Interviewer: A phenylalanine juts from a helix at this site, beside an acidic residue. The target is a DUF433 domain-containing protein from Nitrospira sp., possibly just one domain, and the binder is a nanobody, numbered sequentially rather than by an antibody scheme.

Target: MTTATSHPYIVSSDNILHGTPIVAGTRTPVRAIAELWKFGVAPEEILVRLPQLTLAQVFDALSYYQDQRSAIDEDIARQRVSADQIHPRLR

Starting nanobody: QVQLQESGGGLVQPGGSLRLSCAASGSGVIILLVGWYRQPPGKQREWVATILLLGFTNYADSVKGRFAISRDNAKNTVYLQMNDLKPEDTAVYYCNAFYGRRESWGQGTQVTVSS

The two are predicted to dock like this:
């Protein structure tokens, strides 16, 4: 089941990544875009690295992140605990 | 700086499989994503697949369903499993590590799918 959000390009689907917010029409989670941005990656460079997206989708995902900052930061933190077991050289 | 070494290329018949490896060395940085790219003979380099730090994967339409990107943290290595290979998959395959403002490229590994 796909659930719309207040952001025109951001949806949730029960069958995609356990319902985490994604860019509609893709499997790209908002947290993936937010994490790159938080490491200092400009929106245009994010697009170069995820070329199936448009800049409007990237900005909408970052806007959604700012509206849902606590929930998405918690999700990122949970994923990083697992990623530390996968990538022990996190800095 | 991160150094990358690709391996696993070779000659394979159509319909066959290969697994490419991209081993990373040079510690002290967080690799935000690893991408696989390929350069077919006489053509420009094109994107194939990406894996992000938290495991999100994405693929070019031409390889979706046939190729799978994965990683092994114990070996600090990213893999590209290539199944159902076709002559048009013939290319030099490169891995790329992006770690913020910088990136590193491997030297490439040749994949040849001979009909």
């Amino acid at each position: 089941m796909t659930t719309a959000t207040s952001h025109p390009y951001i949806v949730s689907s029960d069958n995609i990544l356990h319902g985490t917010p994604i860019v509609a029409g893709t499997r790209t989670p908002v947290r993936a875009i937010a994490e790159l941005w938080k490491f200092g990656v400009a929106p245009e460079e994010i697009l170069v690295r995820l070329p199936q997206l448009t800049l409007a989708q990237v900005f909408d995902a970052l806007s959604y992140y700012q509206d849902q900052r606590s929930a998405i930061d918690e999700d990122i933190a949970r994923q990083r605990v697992s990623a530390d077991q996968i990538h022990p050289r996190l800095r | 700086q991160v150094q990358l070494q690709e391996s696993g290329g070779g000659l394979v018949q159509p319909g066959g499989s290969l697994r490419l490896s991209c081993a990373a060395s040079g510690s002290g940085v967080i690799i935000l994503l690893v991408g696989w790219y390929r350069q077919p003979p006489g053509k420009q380099r094109e994107w194939v697949a990406t894996i992000l730090l938290l495991g999100f994967t994405n693929y070019a339409d031409s390889v979706k369903g046939r190729f799978a990107i994965s990683r092994d943290n114990a070996k600090n290595t990213v893999y590209l499993q290539m199944n159902d290979l076709k002559p048009e998959d013939t290319a030099v395959y490169y891995c790329n590590a992006f770690y913020g403002r910088r990136e590193s490229w491997g030297q490439g590994t040749q994949v040849t799918v001979s009909s």

How do they meet?

Designer: Every structure and outcome here comes from comparing computed models, with nothing measured. That phenylalanine is the target's F39, contacted by CDR1. CDR2 covers the target's P29, A32 and E35, while CDR3 reaches its R49.

Interviewer: What do G28T/L32N do in CDR1?

Designer: The predicted effect is neutral. Position 28 makes no steady contact either way. N32 keeps leucine's contact with target F39 but loses L36, and the pose shifts. The starting design remains the current lead.

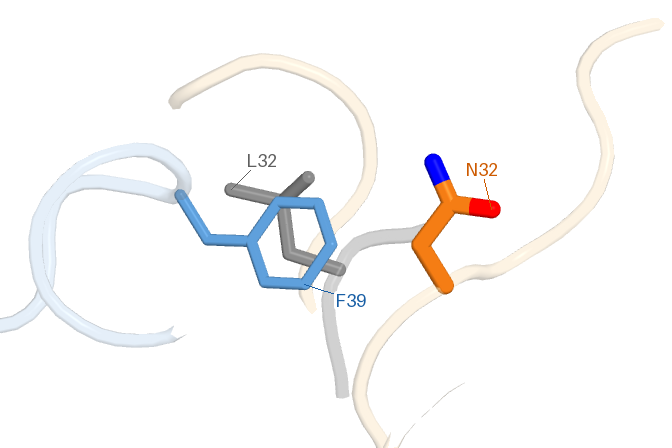
L32N near target F39, with the old binder overlaid on the new pose: old side chain gray, new orange, target residues blue. Dashes in these pictures mark polar contacts in a single prediction; some don't hold up in repeat predictions, and the text doesn't count them.

Interviewer: And G28E/I31Y?

Designer: That design scores below the current lead. Neither original residue holds the target steadily, and the variant has no reliable pose, so contacts cannot say which substitution is responsible.

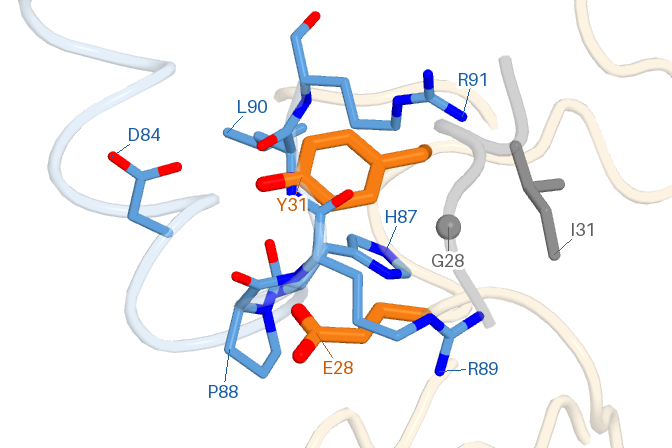
G28E/I31Y overlaid on the earlier pose, near target D84, H87 and R91.

Interviewer: What about G28D alone?

Designer: Predicted affinity is essentially unchanged. The aspartate reaches the target's R91, which glycine does not, but forms no salt bridge. It is not kept.

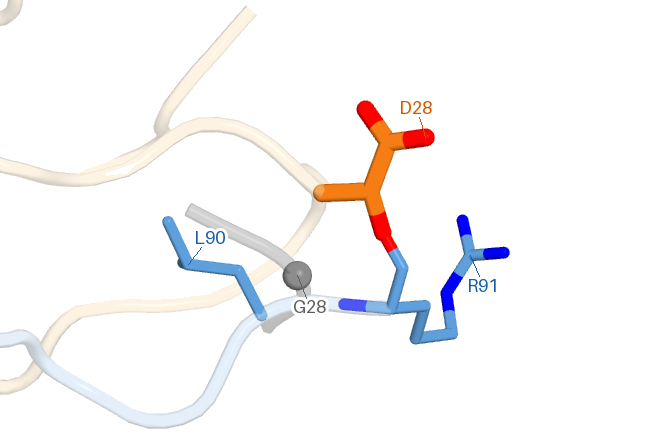
G28D with target L90 and R91.

Interviewer: Moving to CDR2, how does L52R fare?

Designer: It is predicted to bind far more weakly. Leucine rests against the target's A32, and with arginine no dependable pose emerges. A charge is probably hard to accommodate on that nonpolar patch.

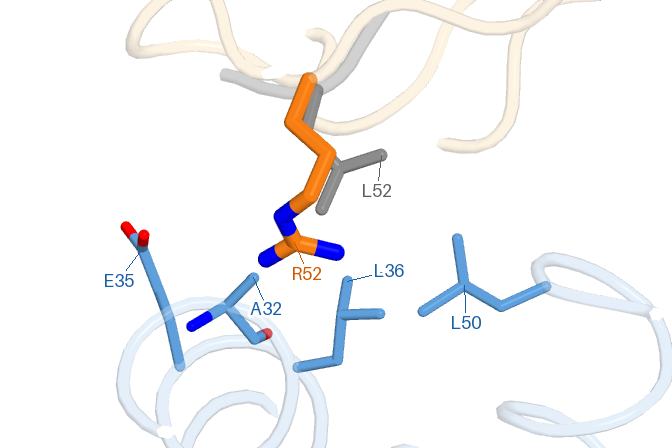
L52R overlaid on the earlier pose, near target A32, E35, L36 and L50.

Interviewer: What comes of V29W/T50Q?

Designer: The design scores level with the current lead. Like valine, W29 only grazes the target's tail. Q50 hydrogen-bonds to the backbone of target R49, which threonine merely brushes, yet the pair brings no net gain and is dropped.

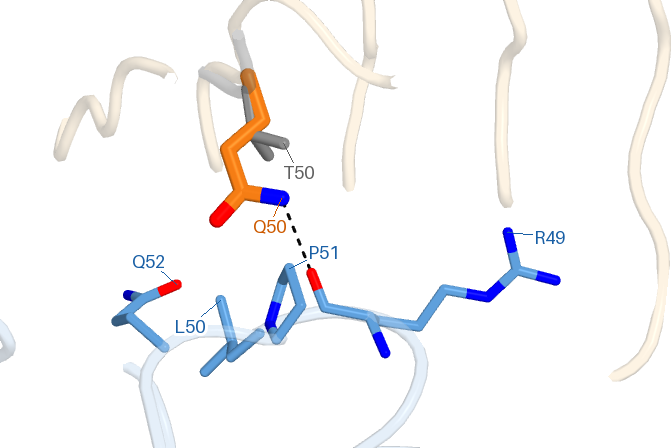
T50Q with target R49, L50, P51 and Q52.

Interviewer: And L53P, in CDR2?

Designer: The predicted effect is positive, making this the current lead. Leucine only skims the target, whereas proline settles against its E35 and F39. The pose shifts, bringing binder L33 onto F39 and letting framework Y37 hydrogen-bond to target R49. Proline restricts the backbone, so it may hold the loop in a suitable shape.

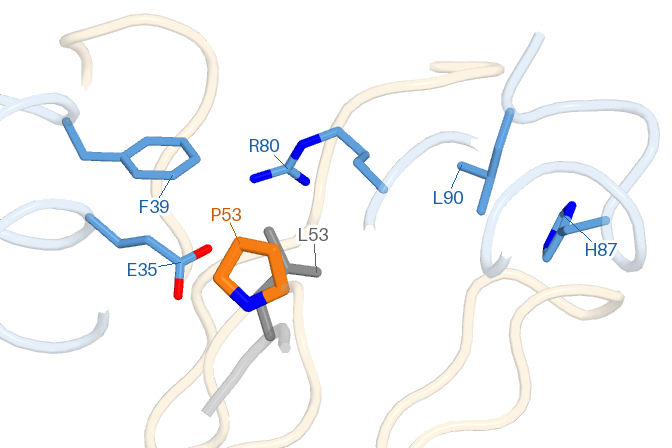
L53P with target E35, F39 and R80.

Interviewer: With P53 in place, what do G28E/L52Y do?

Designer: They are expected to reduce affinity sharply. L52 lies against the target's A32 and L36, and the variant cannot be placed with confidence. Tyrosine may fit poorly there, but G28E clouds the attribution.

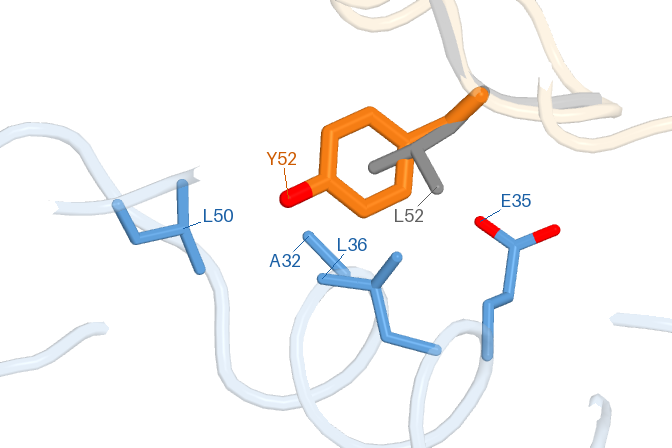
L52Y overlaid on the earlier pose, near target A32, E35, L36 and L50.

Interviewer: What about F98L in CDR3?

Designer: It scores below the current lead. Phenylalanine covers the target's F39 and V41, while leucine contacts R49 instead. As the pose moves, binder L33 leaves F39 and Y37 loses its hydrogen bond. This arrangement seems to depend on the ring.

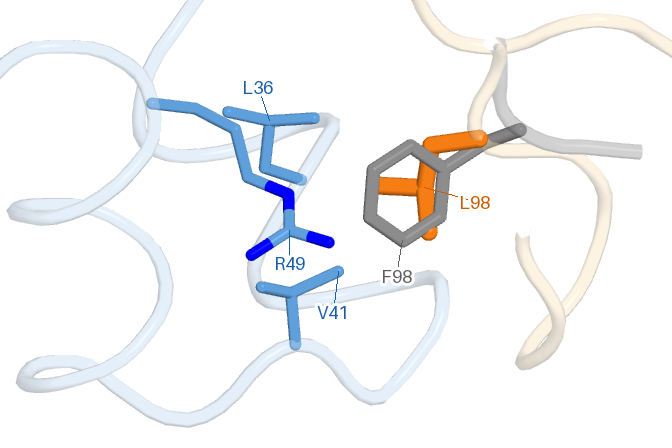
F98L near target L36, V41 and R49, with the old binder overlaid on the new pose.

Interviewer: How do L54M/N58S fare in CDR2?

Designer: The design is predicted to bind more weakly. L54 touches the target's E35, I76, Q79 and R80, whereas methionine keeps only Q79 and adds R31. Serine, shorter than asparagine, loses the hydrogen bonds to target Q52 and the R49 backbone. Either loss could matter.

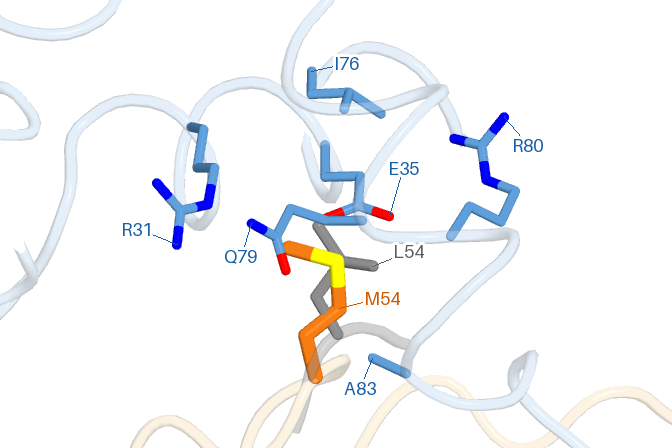
L54M with target R31, E35, I76, Q79 and R80.

Interviewer: And L33F, in CDR1?

Designer: The predicted effect is negative. Both side chains contact the target's L36 and F39, so the contacts offer little explanation. The pose does shift, perhaps to make room for the ring.

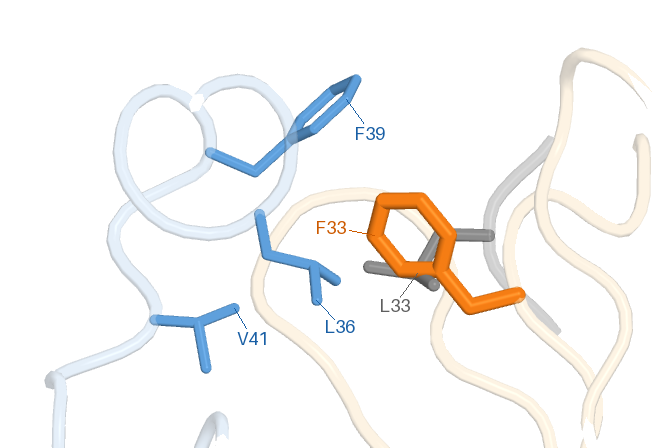
L33F with target L36, F39 and V41.

Interviewer: What happens with V29A/F98L?

Designer: This pair is expected to reduce affinity. Position 29 has no steady contact before or after. L98 reaches the target's V41 and R49 but gives up F39, as does binder L33. That resembles F98L alone, and a new salt bridge from binder E103 to R49 evidently does not compensate.

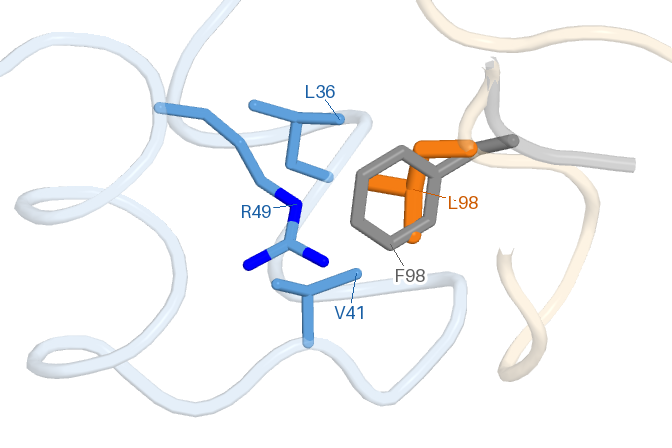
F98L near target L36, V41 and R49, with the old binder overlaid on the new pose.

Interviewer: What do L52W/L54S do in CDR2?

Designer: The design is predicted to bind more tightly and becomes the current lead. Tryptophan extends leucine's hold on the target's A32 and L36 to E35, R49 and L50, and hydrogen-bonds to the A32 backbone. Serine trades leucine's packing for backbone and side-chain hydrogen bonds to E35. The pose shifts, and binder L33 and P53 leave F39. A broad ring beside a small donor plausibly suits this helix, though neither substitution can take sole credit.

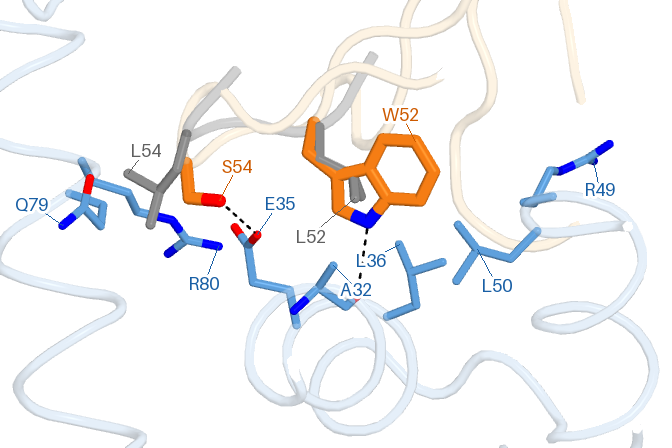
L52W/L54S with target A32, E35, L36, R49 and L50.

Interviewer: From there, what about S54E?

Designer: It scores far below the current lead. Glutamate gains a salt bridge with the target's R31, but replaces serine's bonds to E35 with a nearby like charge. Repulsion probably drives the accompanying shift, in which binder W52 loses its hydrogen bond and its contacts with E35 and L36.

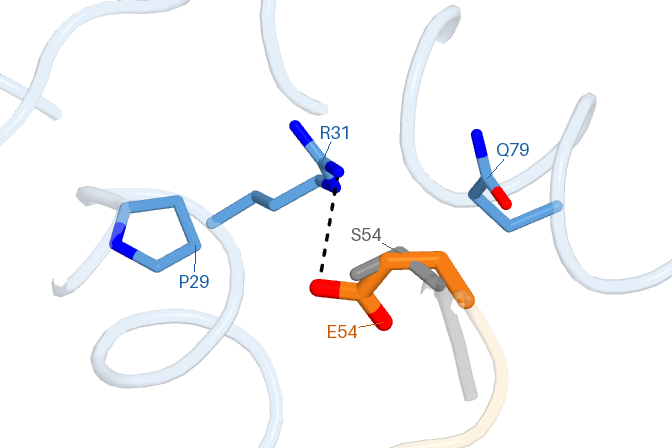
S54E near target P29, R31 and Q79, with the old binder overlaid on the new pose.

Interviewer: And F98L on the design carrying W52 and S54?

Designer: Here it is expected to enhance affinity, giving a new current lead. Phenylalanine lies against the target's V41, E45 and R49, while leucine only brushes the surface. Elsewhere, binder L33 regains F39, I31 reaches target R80 and W47 meets target V48, although binder L32 loses its contacts. With CDR2 changed, the smaller residue may let the rest settle better. The same substitution can have opposite effects in different backgrounds.

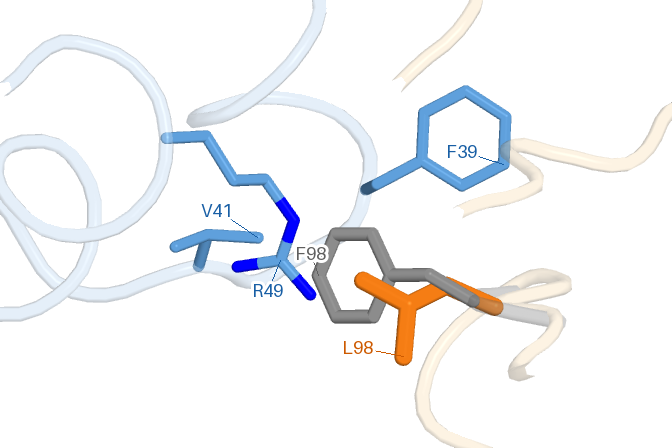
F98L near target F39, V41 and R49, with the old binder overlaid on the new pose.

Interviewer: How does F56K fare in CDR2?

Designer: The predicted effect is strongly negative. Phenylalanine covers the target's P29 and A32, and the lysine variant finds no trustworthy pose. A flexible, charged chain is probably a poor replacement for a flat ring on this nonpolar surface.

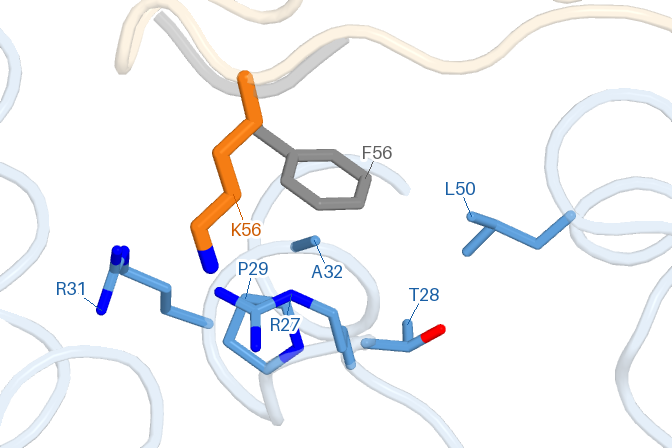
F56K overlaid on the earlier pose, near target R27, P29, R31 and A32.

Interviewer: What about L33Y/G100L, in CDR1 and CDR3?

Designer: The design is predicted to bind much more weakly. Tyrosine keeps the target's L36 and F39 and adds a hydrogen bond to the E35 backbone, while position 100 only grazes F39 either way. But the pose shifts and binder P53 loses F39. Together with L33F, this suggests a ring at 33 is too bulky, though G100L may contribute.

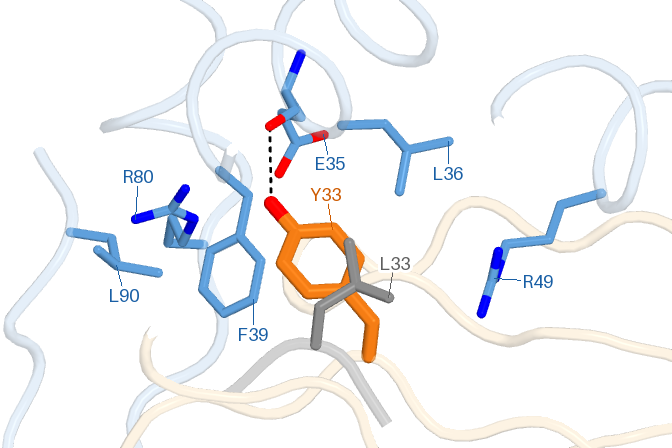
L33Y with target E35, L36 and F39.

Interviewer: And I31V/P53A?

Designer: They score well below the current lead. Valine loses isoleucine's contact with the target's R80. Alanine keeps R80 but loses F39, which binder L33 also leaves. Both substitutions trim nonpolar surface, and their effects cannot be separated.

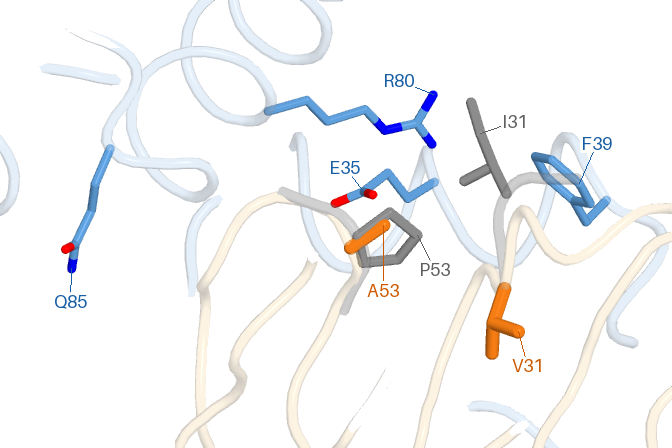
I31V/P53A with target E35, F39 and R80.

Interviewer: What does P53L do by itself?

Designer: It is expected to reduce affinity greatly. Leucine retains the target's R80 but not F39. In the shifted pose, binder L32 gains contacts, but I31, L33 and Y37 lose theirs with R80, F39 and R49 respectively. Since smaller and larger replacements both lose F39, proline's shape and rigidity probably matter more than size.

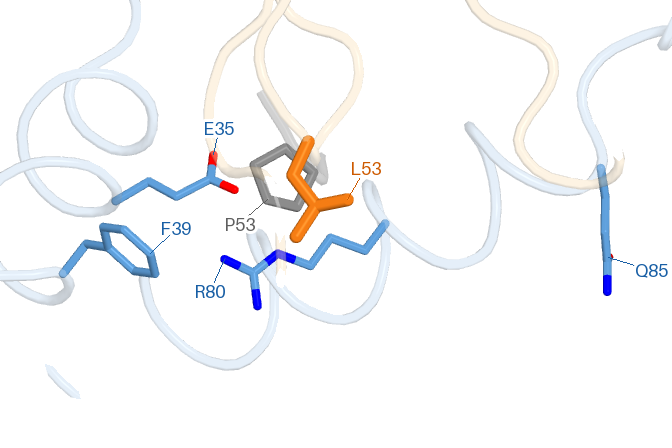
P53L with target E35, F39 and R80.

Interviewer: Which design is best overall?

Designer: The one carrying L52W/P53/S54 and L98, that is, L52W/L53P/L54S/F98L relative to the start. It scores far above the starting nanobody, with a confidently predicted interface.

Final nanobody: QVQLQESGGGLVQPGGSLRLSCAASGSGVIILLVGWYRQPPGKQREWVATIWPSGFTNYADSVKGRFAISRDNAKNTVYLQMNDLKPEDTAVYYCNALYGRRESWGQGTQVTVSS

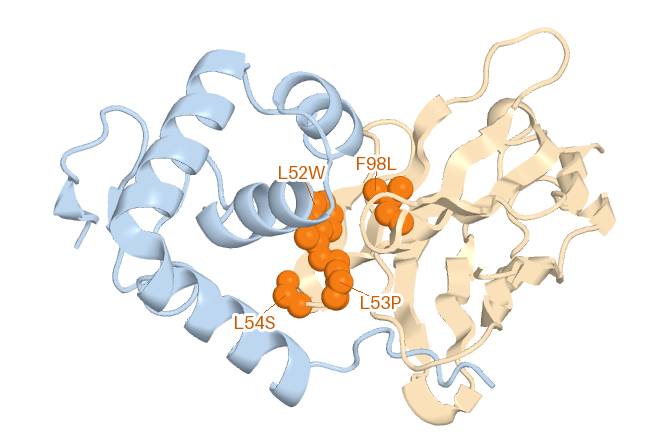
The final complex, with the target pale blue, the binder pale orange and side chains that differ from the start as orange spheres.

Interviewer: So what does this target want from a binder?

Designer: The predictions favor an interface centered on CDR2: tryptophan at 52 across the target's A32, L36 and L50, proline at 53 against F39 and R80, a small hydrogen-bond donor at 54 for E35, and a nonpolar ring at 56 over P29. Around that core, they favor keeping binder L33 against F39, I31 against R80, and Y37, W47 and N58 around the target's R49. Leucine at 98 is favored only with W52 and S54 present.

They disfavor positive charges at 52 or 56, an acid at 54, aromatic rings at 33 and replacing P53. Positions 28 and 29 appear to offer little, and an extra hydrogen bond or salt bridge is no assurance of a gain when core contacts are lost.